# Fitting an antibody to an arginine-rich face of SRP19

Arginines are awkward to bind: their charges need partners, while their long stems favor nonpolar cover. This site on the signal recognition particle 19 kDa protein of a Candidatus Bathyarchaeota archaeon mixed them with exposed prolines and aromatic rings.

Target: MRRRDEIVLWPAYFDLTKTRSQGRRVPKKLAKANPSVDDIAKALQSLNVPHRIVPDAAYPRIPYERKGMILVKKVMPKNKFIKEVAAKIESSRSISGARKT

Starting antibody Fv: VH: QVQLVESGGGLVQPGRSLRLSCAASGFTFSNYLMHWVRQVPGKGLEWVSGISPDGSNAVYADFVKGRFTIARDNAKNSLFLQMNSLRAEDTALYYCAKFGGNERDSVDAFDVWGQGTTVTVSS VL: AIQMTQSPSSLSASVGDRVTITCRTSQTVASFLNWYQQKPGKAPKLLIYDASNLYSGVPSRFSGSGYGTDFTLTISSLQPEDFATYFCQQILSRPMAFGQGTKVEIK

Here is the predicted structure of the unmutated complex.
């Protein structure tokens, strides 16, 4: 059962503390410091996109960290999708603050 | 031409130390992860250690942790492996390897290898 | 650590043959699998990265396929210079690991 309709999302794609050569794929204004696979999963849930977490994966460009990765069903071109997910991570930070009443 | 040239191998007794060097040329050394990989005679390839482009972070295989230290000197385009408390099972051909990913090319693999330097640990 | 198993361990083939080598992993590595060629007395050379991407300068008779745990390297028409040992490598799970190799010999 091989699936070419999955893509990989790495926390580094969204990480404010990483350079582009270290794997960041969004502008810093769309990035979050030290994002987790859980942050990304929450964003994917709000987008209704099937996904699964691989928690012990190590990004090959940052082999000294083990922050996991997410396998995601491809629903649009990867570069556009990464930006959509980044925007949802930012919204989740704002929504998280508003939930405290 | 992109080149990696290892040196510092030799015959040493168990318990002794050895320092391997790797001279890099033909690319911007400080932009790339660098690794050591060894090949044991009659066996396959074993990953040993890796180091971040700026040298601030290192990672080690479990079997060599605590005995080996990876380092780099970006001003001299040089990678090092300090090997302490050597054992007979450390006998191998040691390769310096460049990890080839960049912003434009996602070559997440060892795209350049040196020719290796032989370490023999024997009494 | 992820177990890496190549099949066959060795094979004999004639020039012009289609050669297929498999690599199996004990758990998923997604597409994070590379293939290398090594000739006697030489360092490994990268052939295929990310399961199916042909590295620059590698002849188009080489191809890679697979995802997850089962991967294949194919040489569509074996040439004299292709007699070598071939290694797969996974880079997803630490420690990264290589298969034990497949030796391709001329018949």
């Amino acid at each position: 059962m091989r699936r070419r309709d999955e893509i990989v999302l790495w926390p580094a794609y969204f990480d404010l503390t990483k350079t582009r050569s270290q794997g960041r794929r969004v502008p810093k204004k769309l990035a979050k410091a030290n994002p987790s696979v859980d942050d990304i999963a929450k964003a994917l849930q709000s987008l209704n996109v099937p996904h699964r977490i691989v928690p012990d994966a190590a990004y090959p460009r940052i082999p000294y960290e083990r922050k996991g990765m997410i396998l995601v069903k491809k629903v649009m071109p990867k570069n556009k999708f990464i930006k959509e997910v980044a925007a949802k991570i930012e919204s989740s930070r704002s929504i998280s603050g508003a939930r405290k009443t | 031409q992109v080149q990696l040239v290892e040196s510092g191998g030799g015959l040493v007794q168990p318990g002794r130390s050895l320092r391997l060097s790797c001279a890099a040329s033909g690319f911007t050394f400080s932009n790339y992860l660098m690794h050591w990989v060894r090949q044991v005679p009659g066996k396959g390839l074993e990953w040993v250690s890796g180091i971040s482009p700026d040298g601030s972070n290192a990672v080690y295989a479990d079997f060599v942790k605590g005995r080996f230290t990876i380092a780099r000197d970006n001003a001299k385009n040089s990678l090092f492996l300090q090997m302490n408390s050597l054992r007979a099972e450390d006998t191998a051909l040691y390769y310096c390897a460049k990890f080839g990913g960049n912003e434009r090319d996602s070559v997440d693999a060892f795209d350049v290898w040196g020719q290796g330097t032989t370490v023999t640990v024997s009494s | 650590a992820i177990q890496m198993t190549q099949s066959p361990s060795s094979l004999s083939a004639s020039v012009g043959d289609r050669v297929t080598i498999t690599c199996r992993t004990s758990q998923t590595v997604a597409s994070f699998l590379n293939w290398y060629q090594q000739k006697p007395g030489k360092a490994p050379k990268l052939l295929i990265y990310d399961a199916s991407n042909l590295y620059s300068g590698v002849p188009s008779r080489f191809s890679g396929s697979g995802y997850g745990t089962d991967f294949t390297l194919t040489i569509s028409s074996l040439q004299p210079e292709d007699f070598a040992t071939y290694f797969c490598q996974q880079i997803l799970s630490r420690p990264m690991a290589f298969g034990q190799g497949t030796k391709v010999e001329i018949k």

All structures and binding effects were computed, and none was measured. Binder residues carry H: or L: for the heavy or light chain and are numbered sequentially along each; target residues have no prefix. Each variant was compared with the template, the best design so far.

## H:N57Q and H:S106Y

H:Asn57 lay against Tyr64, and H:Ser106 grazed Arg61. The variant showed poorer predicted binding. H:Gln57 stayed on Tyr64 and H:Tyr106 reached Arg25, but the light chain lost contact with Arg2 and Ala57, which may have outweighed the gain.

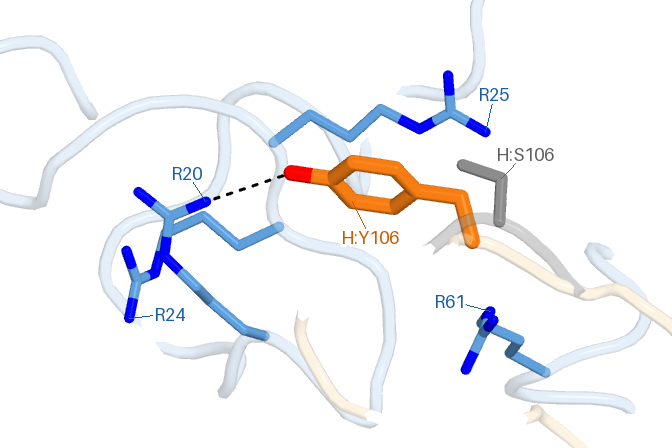
H:S106Y near Arg20, Arg25 and Arg61, with the old binder overlaid on the new pose (old side chain gray, new orange, target blue). Each close-up shows one of several predicted models, with close polar atoms joined by dashes; the text counts only contacts that most of the models share.

## H:N57I and L:F32L

H:Asn57 met Tyr64 from CDR-H2, while L:Phe32 in CDR-L1 covered Val8, Trp10 and Pro60. The model said these substitutions greatly weakened the interface. No reliable pose emerged to show why.

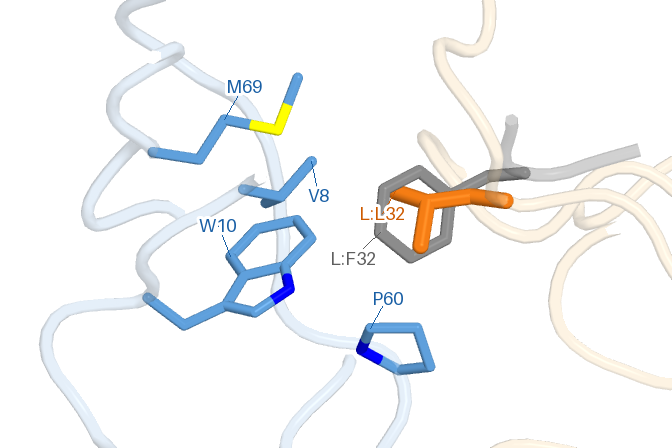
L:F32L with Val8, Trp10, Pro60 and Met69.

## H:N57S and L:A30T

H:Asn57 rested on Tyr64, and L:Ala30 just reached Met69. With serine and threonine introduced, predicted affinity fell. H:Ser57 kept Tyr64, and L:Thr30 only brushed Val8 and Leu71. The cost may have lain elsewhere, as H:Asn102 lost its backbone hydrogen bond to Arg61.

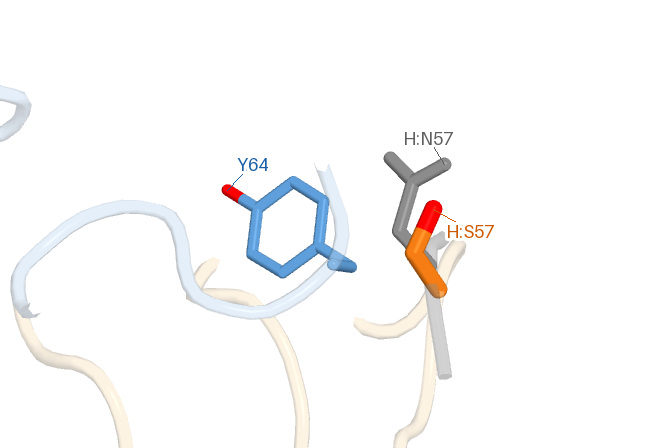
H:N57S beside Tyr64.

## H:G101D and L:R94T

H:Gly101 skimmed Arg61. L:Arg94, in CDR-L3, hydrogen-bonded to the Pro63 backbone and lay against the like-charged Arg66. Given this pair, the model expected diminished binding. L:Thr94 removed the repulsion and hydrogen-bonded to Arg66, but H:Asp101 formed no salt bridge with Arg61. Replacing glycine may have strained CDR-H3, whose H:Glu103 left Arg20.

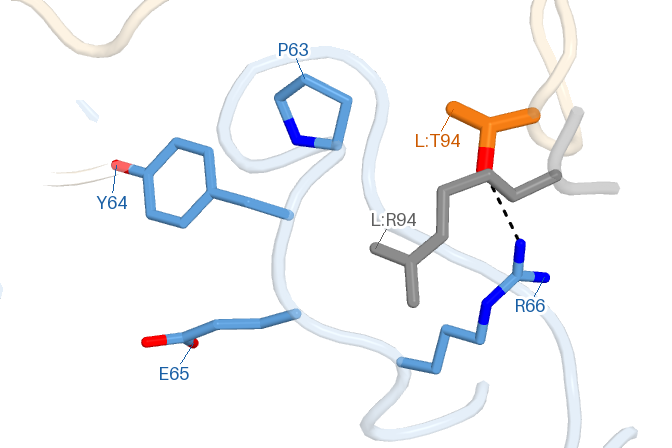
L:R94T with Pro63, Tyr64 and Arg66.

## H:L33V and H:G101V

H:Leu33 in CDR-H1 sat against Arg61 and Pro63, with H:Gly101 at the edge of Arg61. This variant was predicted to bind far less tightly than the template. It could not be placed with confidence; β-branched valines might have shortened one contact and crowded the other.

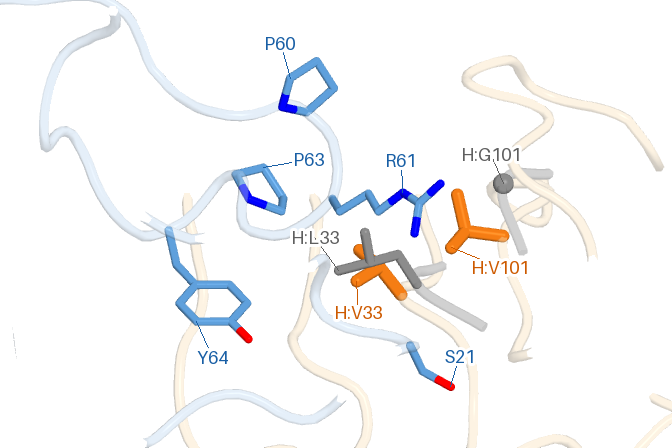
H:L33V and H:G101V around Pro60, Arg61 and Pro63.

## H:E103D and L:F32L

H:Glu103 touched Arg20 and hydrogen-bonded to the Ser21 backbone; L:Phe32 covered Val8, Trp10 and Pro60. The modelled affinity roughly equalled that of the template, which was retained. In a shifted pose, the shorter H:Asp103 scarcely reached Arg20 and L:Leu32 kept only Val8. New contacts, from H:Tyr32 to Ser21 and from H:Val107 to Arg61, perhaps compensated.

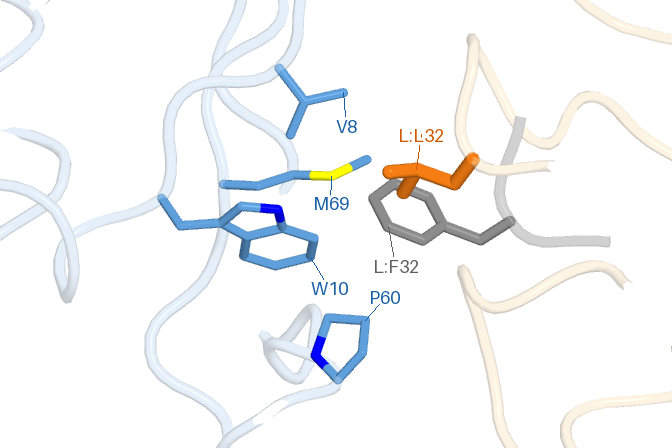
L:F32L beside Val8, Trp10 and Pro60.

## H:N57Y and L:A30F

Aromatic rings replaced H:Asn57, on Tyr64, and L:Ala30, at the fringe of Met69. The variant showed much poorer computed binding. Without a dependable pose, crowding was only a guess.

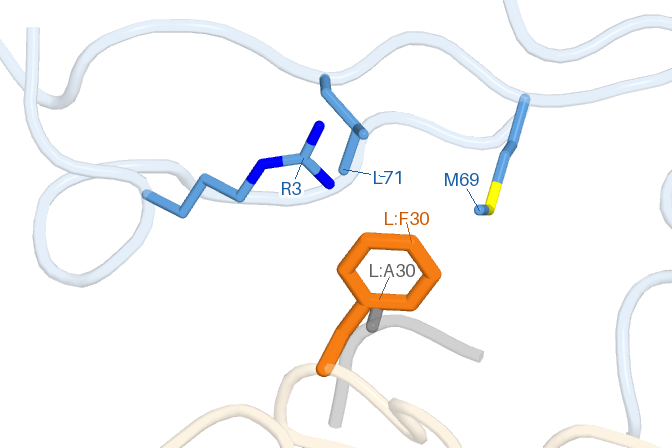
L:A30F with Arg3, Met69 and Leu71.

## H:G101H and L:F32W

H:Gly101 grazed Arg61, and L:Phe32 occupied the nonpolar patch around Trp10. According to the model, enlarging both severely weakened the interface. The pose was uncertain, though every replacement of H:Gly101 had accompanied a loss, suggesting a need for glycine's small size or flexibility.

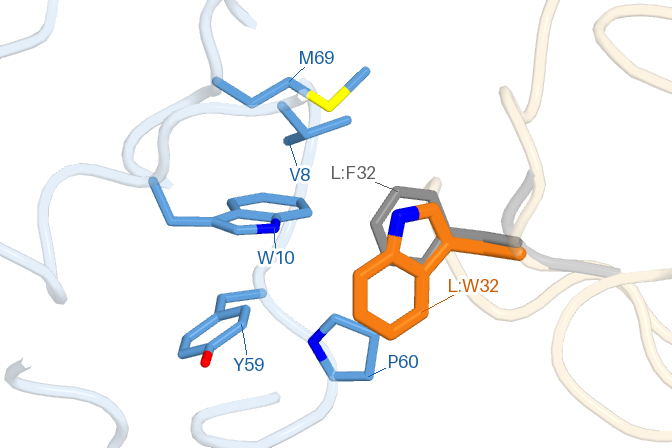
L:F32W with Val8, Trp10, Tyr59 and Pro60.

## H:S106Y and L:F32L

H:Ser106 offered Arg61 only a glancing contact, whereas L:Phe32 spanned Val8, Trp10 and Pro60. With these substitutions together, predicted affinity rose, and the variant became the template. The pose shifted: H:Tyr106 lay on Arg25, L:Leu32 met Trp10, and H:Val107 replaced H:Asn102 in making a backbone hydrogen bond to Arg61.

An aromatic ring suits arginine's flat guanidinium group, which may have helped. Neither substitution was tested alone, and neither had produced a gain with other partners, so the benefit may have depended on the combination.

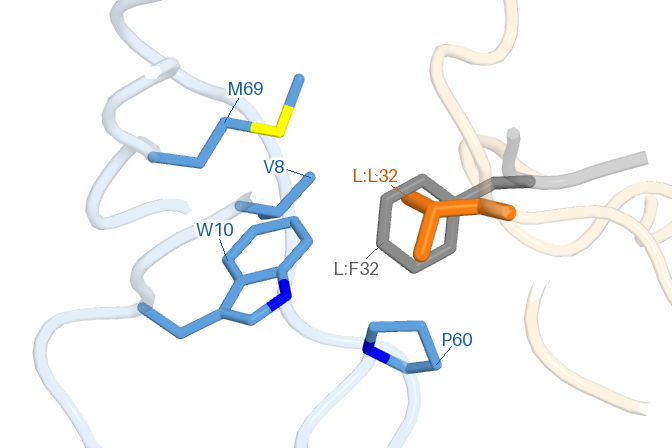
L:F32L near Val8, Trp10, Pro60 and Met69.

## H:Y32K and H:G100R

In the new template, H:Tyr32 leaned on Ser21 and H:Gly100 brushed Arg61. Given these substitutions, the model expected sharply diminished binding. It found no convincing pose, but added positive charge near Arg61 was plausibly repulsive.

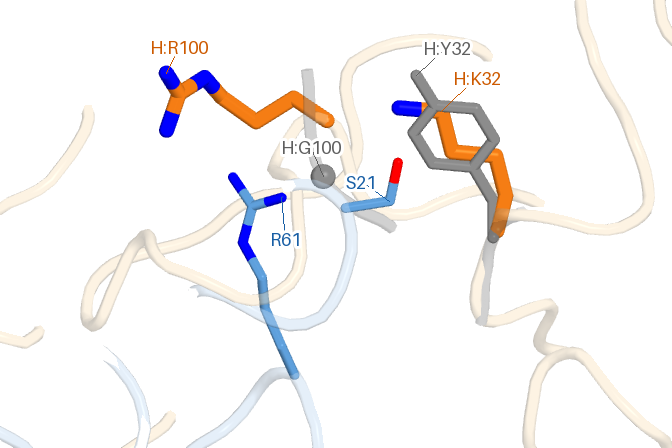
H:Y32K and H:G100R near Ser21 and Arg61, overlaid on the template's pose.

## H:S52G and H:Y106E

H:Ser52 supported Tyr64, and H:Tyr106 covered Arg25. This variant was predicted to bind much less tightly than the template. H:Glu106 did form a salt bridge with Arg25, while H:Gly52 nearly lost Tyr64. Apparently the ion pair could not repay the combined loss of the ring and the serine contact.

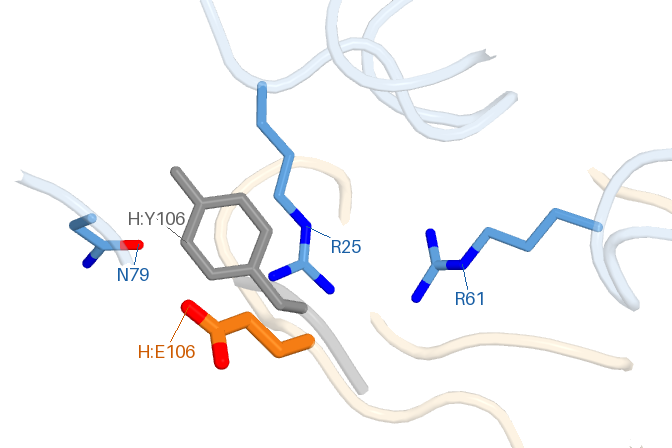
H:Y106E with Arg25, Arg61 and Asn79.

## H:D108Y and L:R94E

H:Asp108 touched Tyr59 and formed a salt bridge with Arg61; L:Arg94 sat near Arg66. The computed affinity trailed the template's by a wide margin. No trustworthy pose resulted. Glutamate should complement Arg66, so removing Arg61's charge partner seemed the likelier cause.

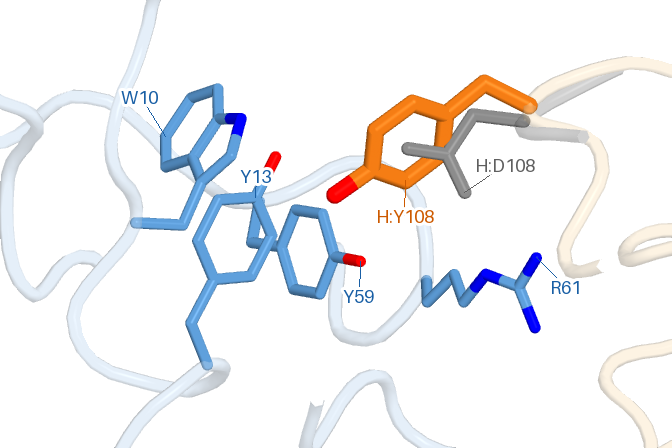
H:D108Y near Tyr13, Tyr59 and Arg61, overlaid on the template's pose.

## H:L33N and H:Y106K

H:Leu33 covered Arg61 and Pro63, and H:Tyr106 rested on Arg25. The variant showed far poorer predicted binding. Its placement was unresolved, but asparagine probably sacrificed nonpolar packing while lysine brought like charge toward Arg25.

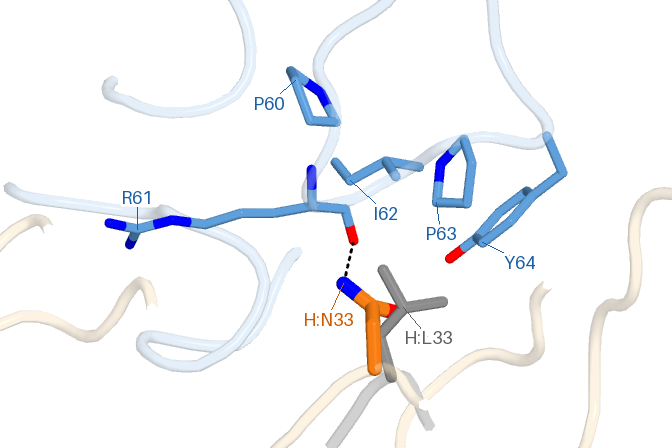
H:L33N with Pro60, Arg61, Pro63 and Tyr64.

## H:R104D and L:R94S

H:Arg104 had no stable target contact, and L:Arg94 still faced Arg66. The model said this pair strengthened the interface, and both substitutions joined the template. H:Asp104 formed a salt bridge with Arg20, while L:Ser94 only skimmed Arg66. Backbone hydrogen bonds appeared from H:Asn102 to Arg61 and from H:Glu103 and H:Asp105 to Arg25. Better charge complementarity probably let CDR-H3 settle in, although the two contributions could not be separated.

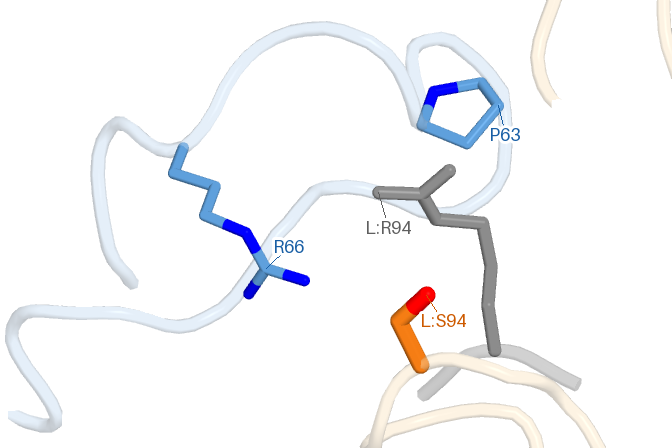
L:R94S beside Pro63 and Arg66.

## H:G100S and L:I91L

H:Gly100 lightly touched Arg61, and L:Ile91 pressed against Pro60. With these substitutions introduced, predicted affinity fell steeply. H:Ser100 hydrogen-bonded to Arg61 and L:Leu91 kept Pro60, but H:Asn102 and H:Glu103 lost their backbone bonds to Arg61 and Arg25, even as H:Tyr106 gained one to Arg25. The new bonds may have come at the expense of the loop's overall fit.

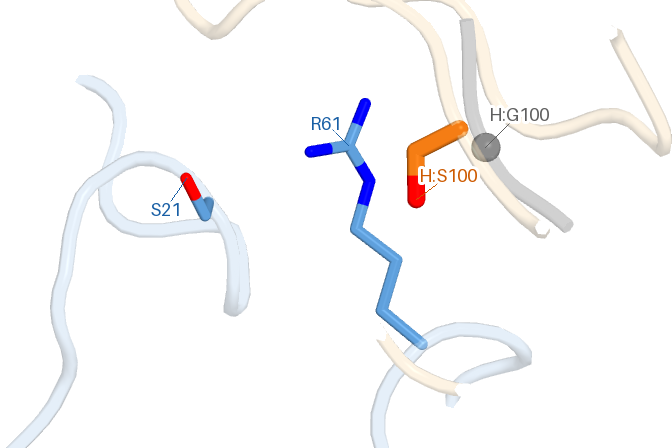
H:G100S with Ser21 and Arg61.

## H:N57R and H:Y106P

H:Asn57 touched Tyr64. H:Tyr106 by now nestled among Tyr13, Arg25, Lys78, Asn79 and Ile82, hydrogen-bonding to Asn79. Given this pair, the model expected greatly diminished binding. H:Arg57 added a hydrogen bond to the Tyr64 backbone, but H:Pro106 merely grazed Arg25 and Arg61. Proline probably both emptied the tyrosine's niche and distorted the loop.

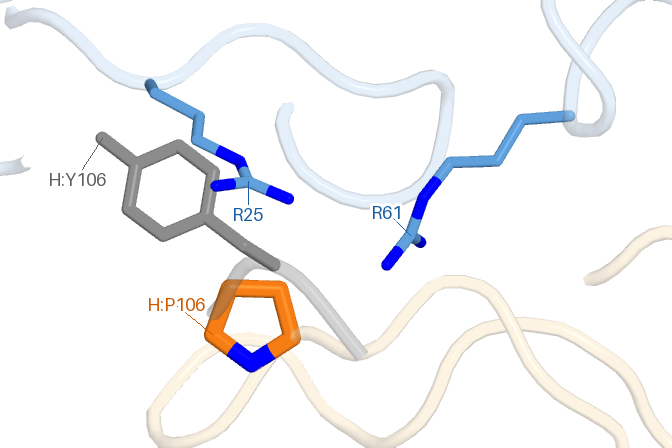
H:Y106P near Arg25 and Arg61, with the old binder overlaid on the new pose.

## The design with H:R104D, H:S106Y, L:F32L and L:R94S

The best design carried these four substitutions. It had a confidently modelled interface and far better predicted binding than the start.

Final Fv: VH: QVQLVESGGGLVQPGRSLRLSCAASGFTFSNYLMHWVRQVPGKGLEWVSGISPDGSNAVYADFVKGRFTIARDNAKNSLFLQMNSLRAEDTALYYCAKFGGNEDDYVDAFDVWGQGTTVTVSS VL: AIQMTQSPSSLSASVGDRVTITCRTSQTVASLLNWYQQKPGKAPKLLIYDASNLYSGVPSRFSGSGYGTDFTLTISSLQPEDFATYFCQQILSSPMAFGQGTKVEIK

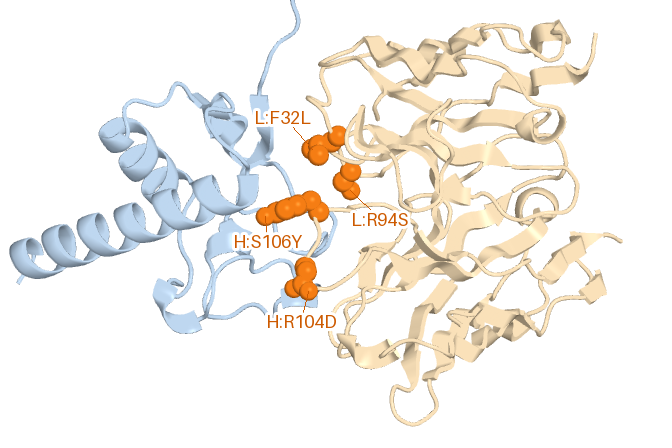
The final complex, with the target pale blue, the binder pale orange and the substituted side chains as orange spheres.

The predictions favored an acidic CDR-H3 across the target's arginines: H:Asp104 at Arg20, H:Asp105 and H:Asp108 at Arg61, and backbone hydrogen bonds to Arg25 and Arg61. At H:106 they favored tyrosine, whose ring could pack among Tyr13, Arg25 and Ile82 while the residue hydrogen-bonded to Asn79.

Around that loop, the preferred design placed nonpolar H:Leu33, H:Phe99 and L:Ile91 over Pro60, Arg61 and Pro63, with L:Leu32 on Trp10 and L:Leu92 on Met69. Modestly sized H:Ser52, H:Asn57 and H:Val59 held Tyr64, and small, neutral L:Ser94 bordered Arg66.

The predictions argued against adding positive charge near the arginines, and against replacing H:Gly100, H:Gly101, H:Leu33, H:Asn57 or H:Asp108, though each warning rested on paired substitutions. A new salt bridge or hydrogen bond did not ensure better predicted binding when existing packing was lost.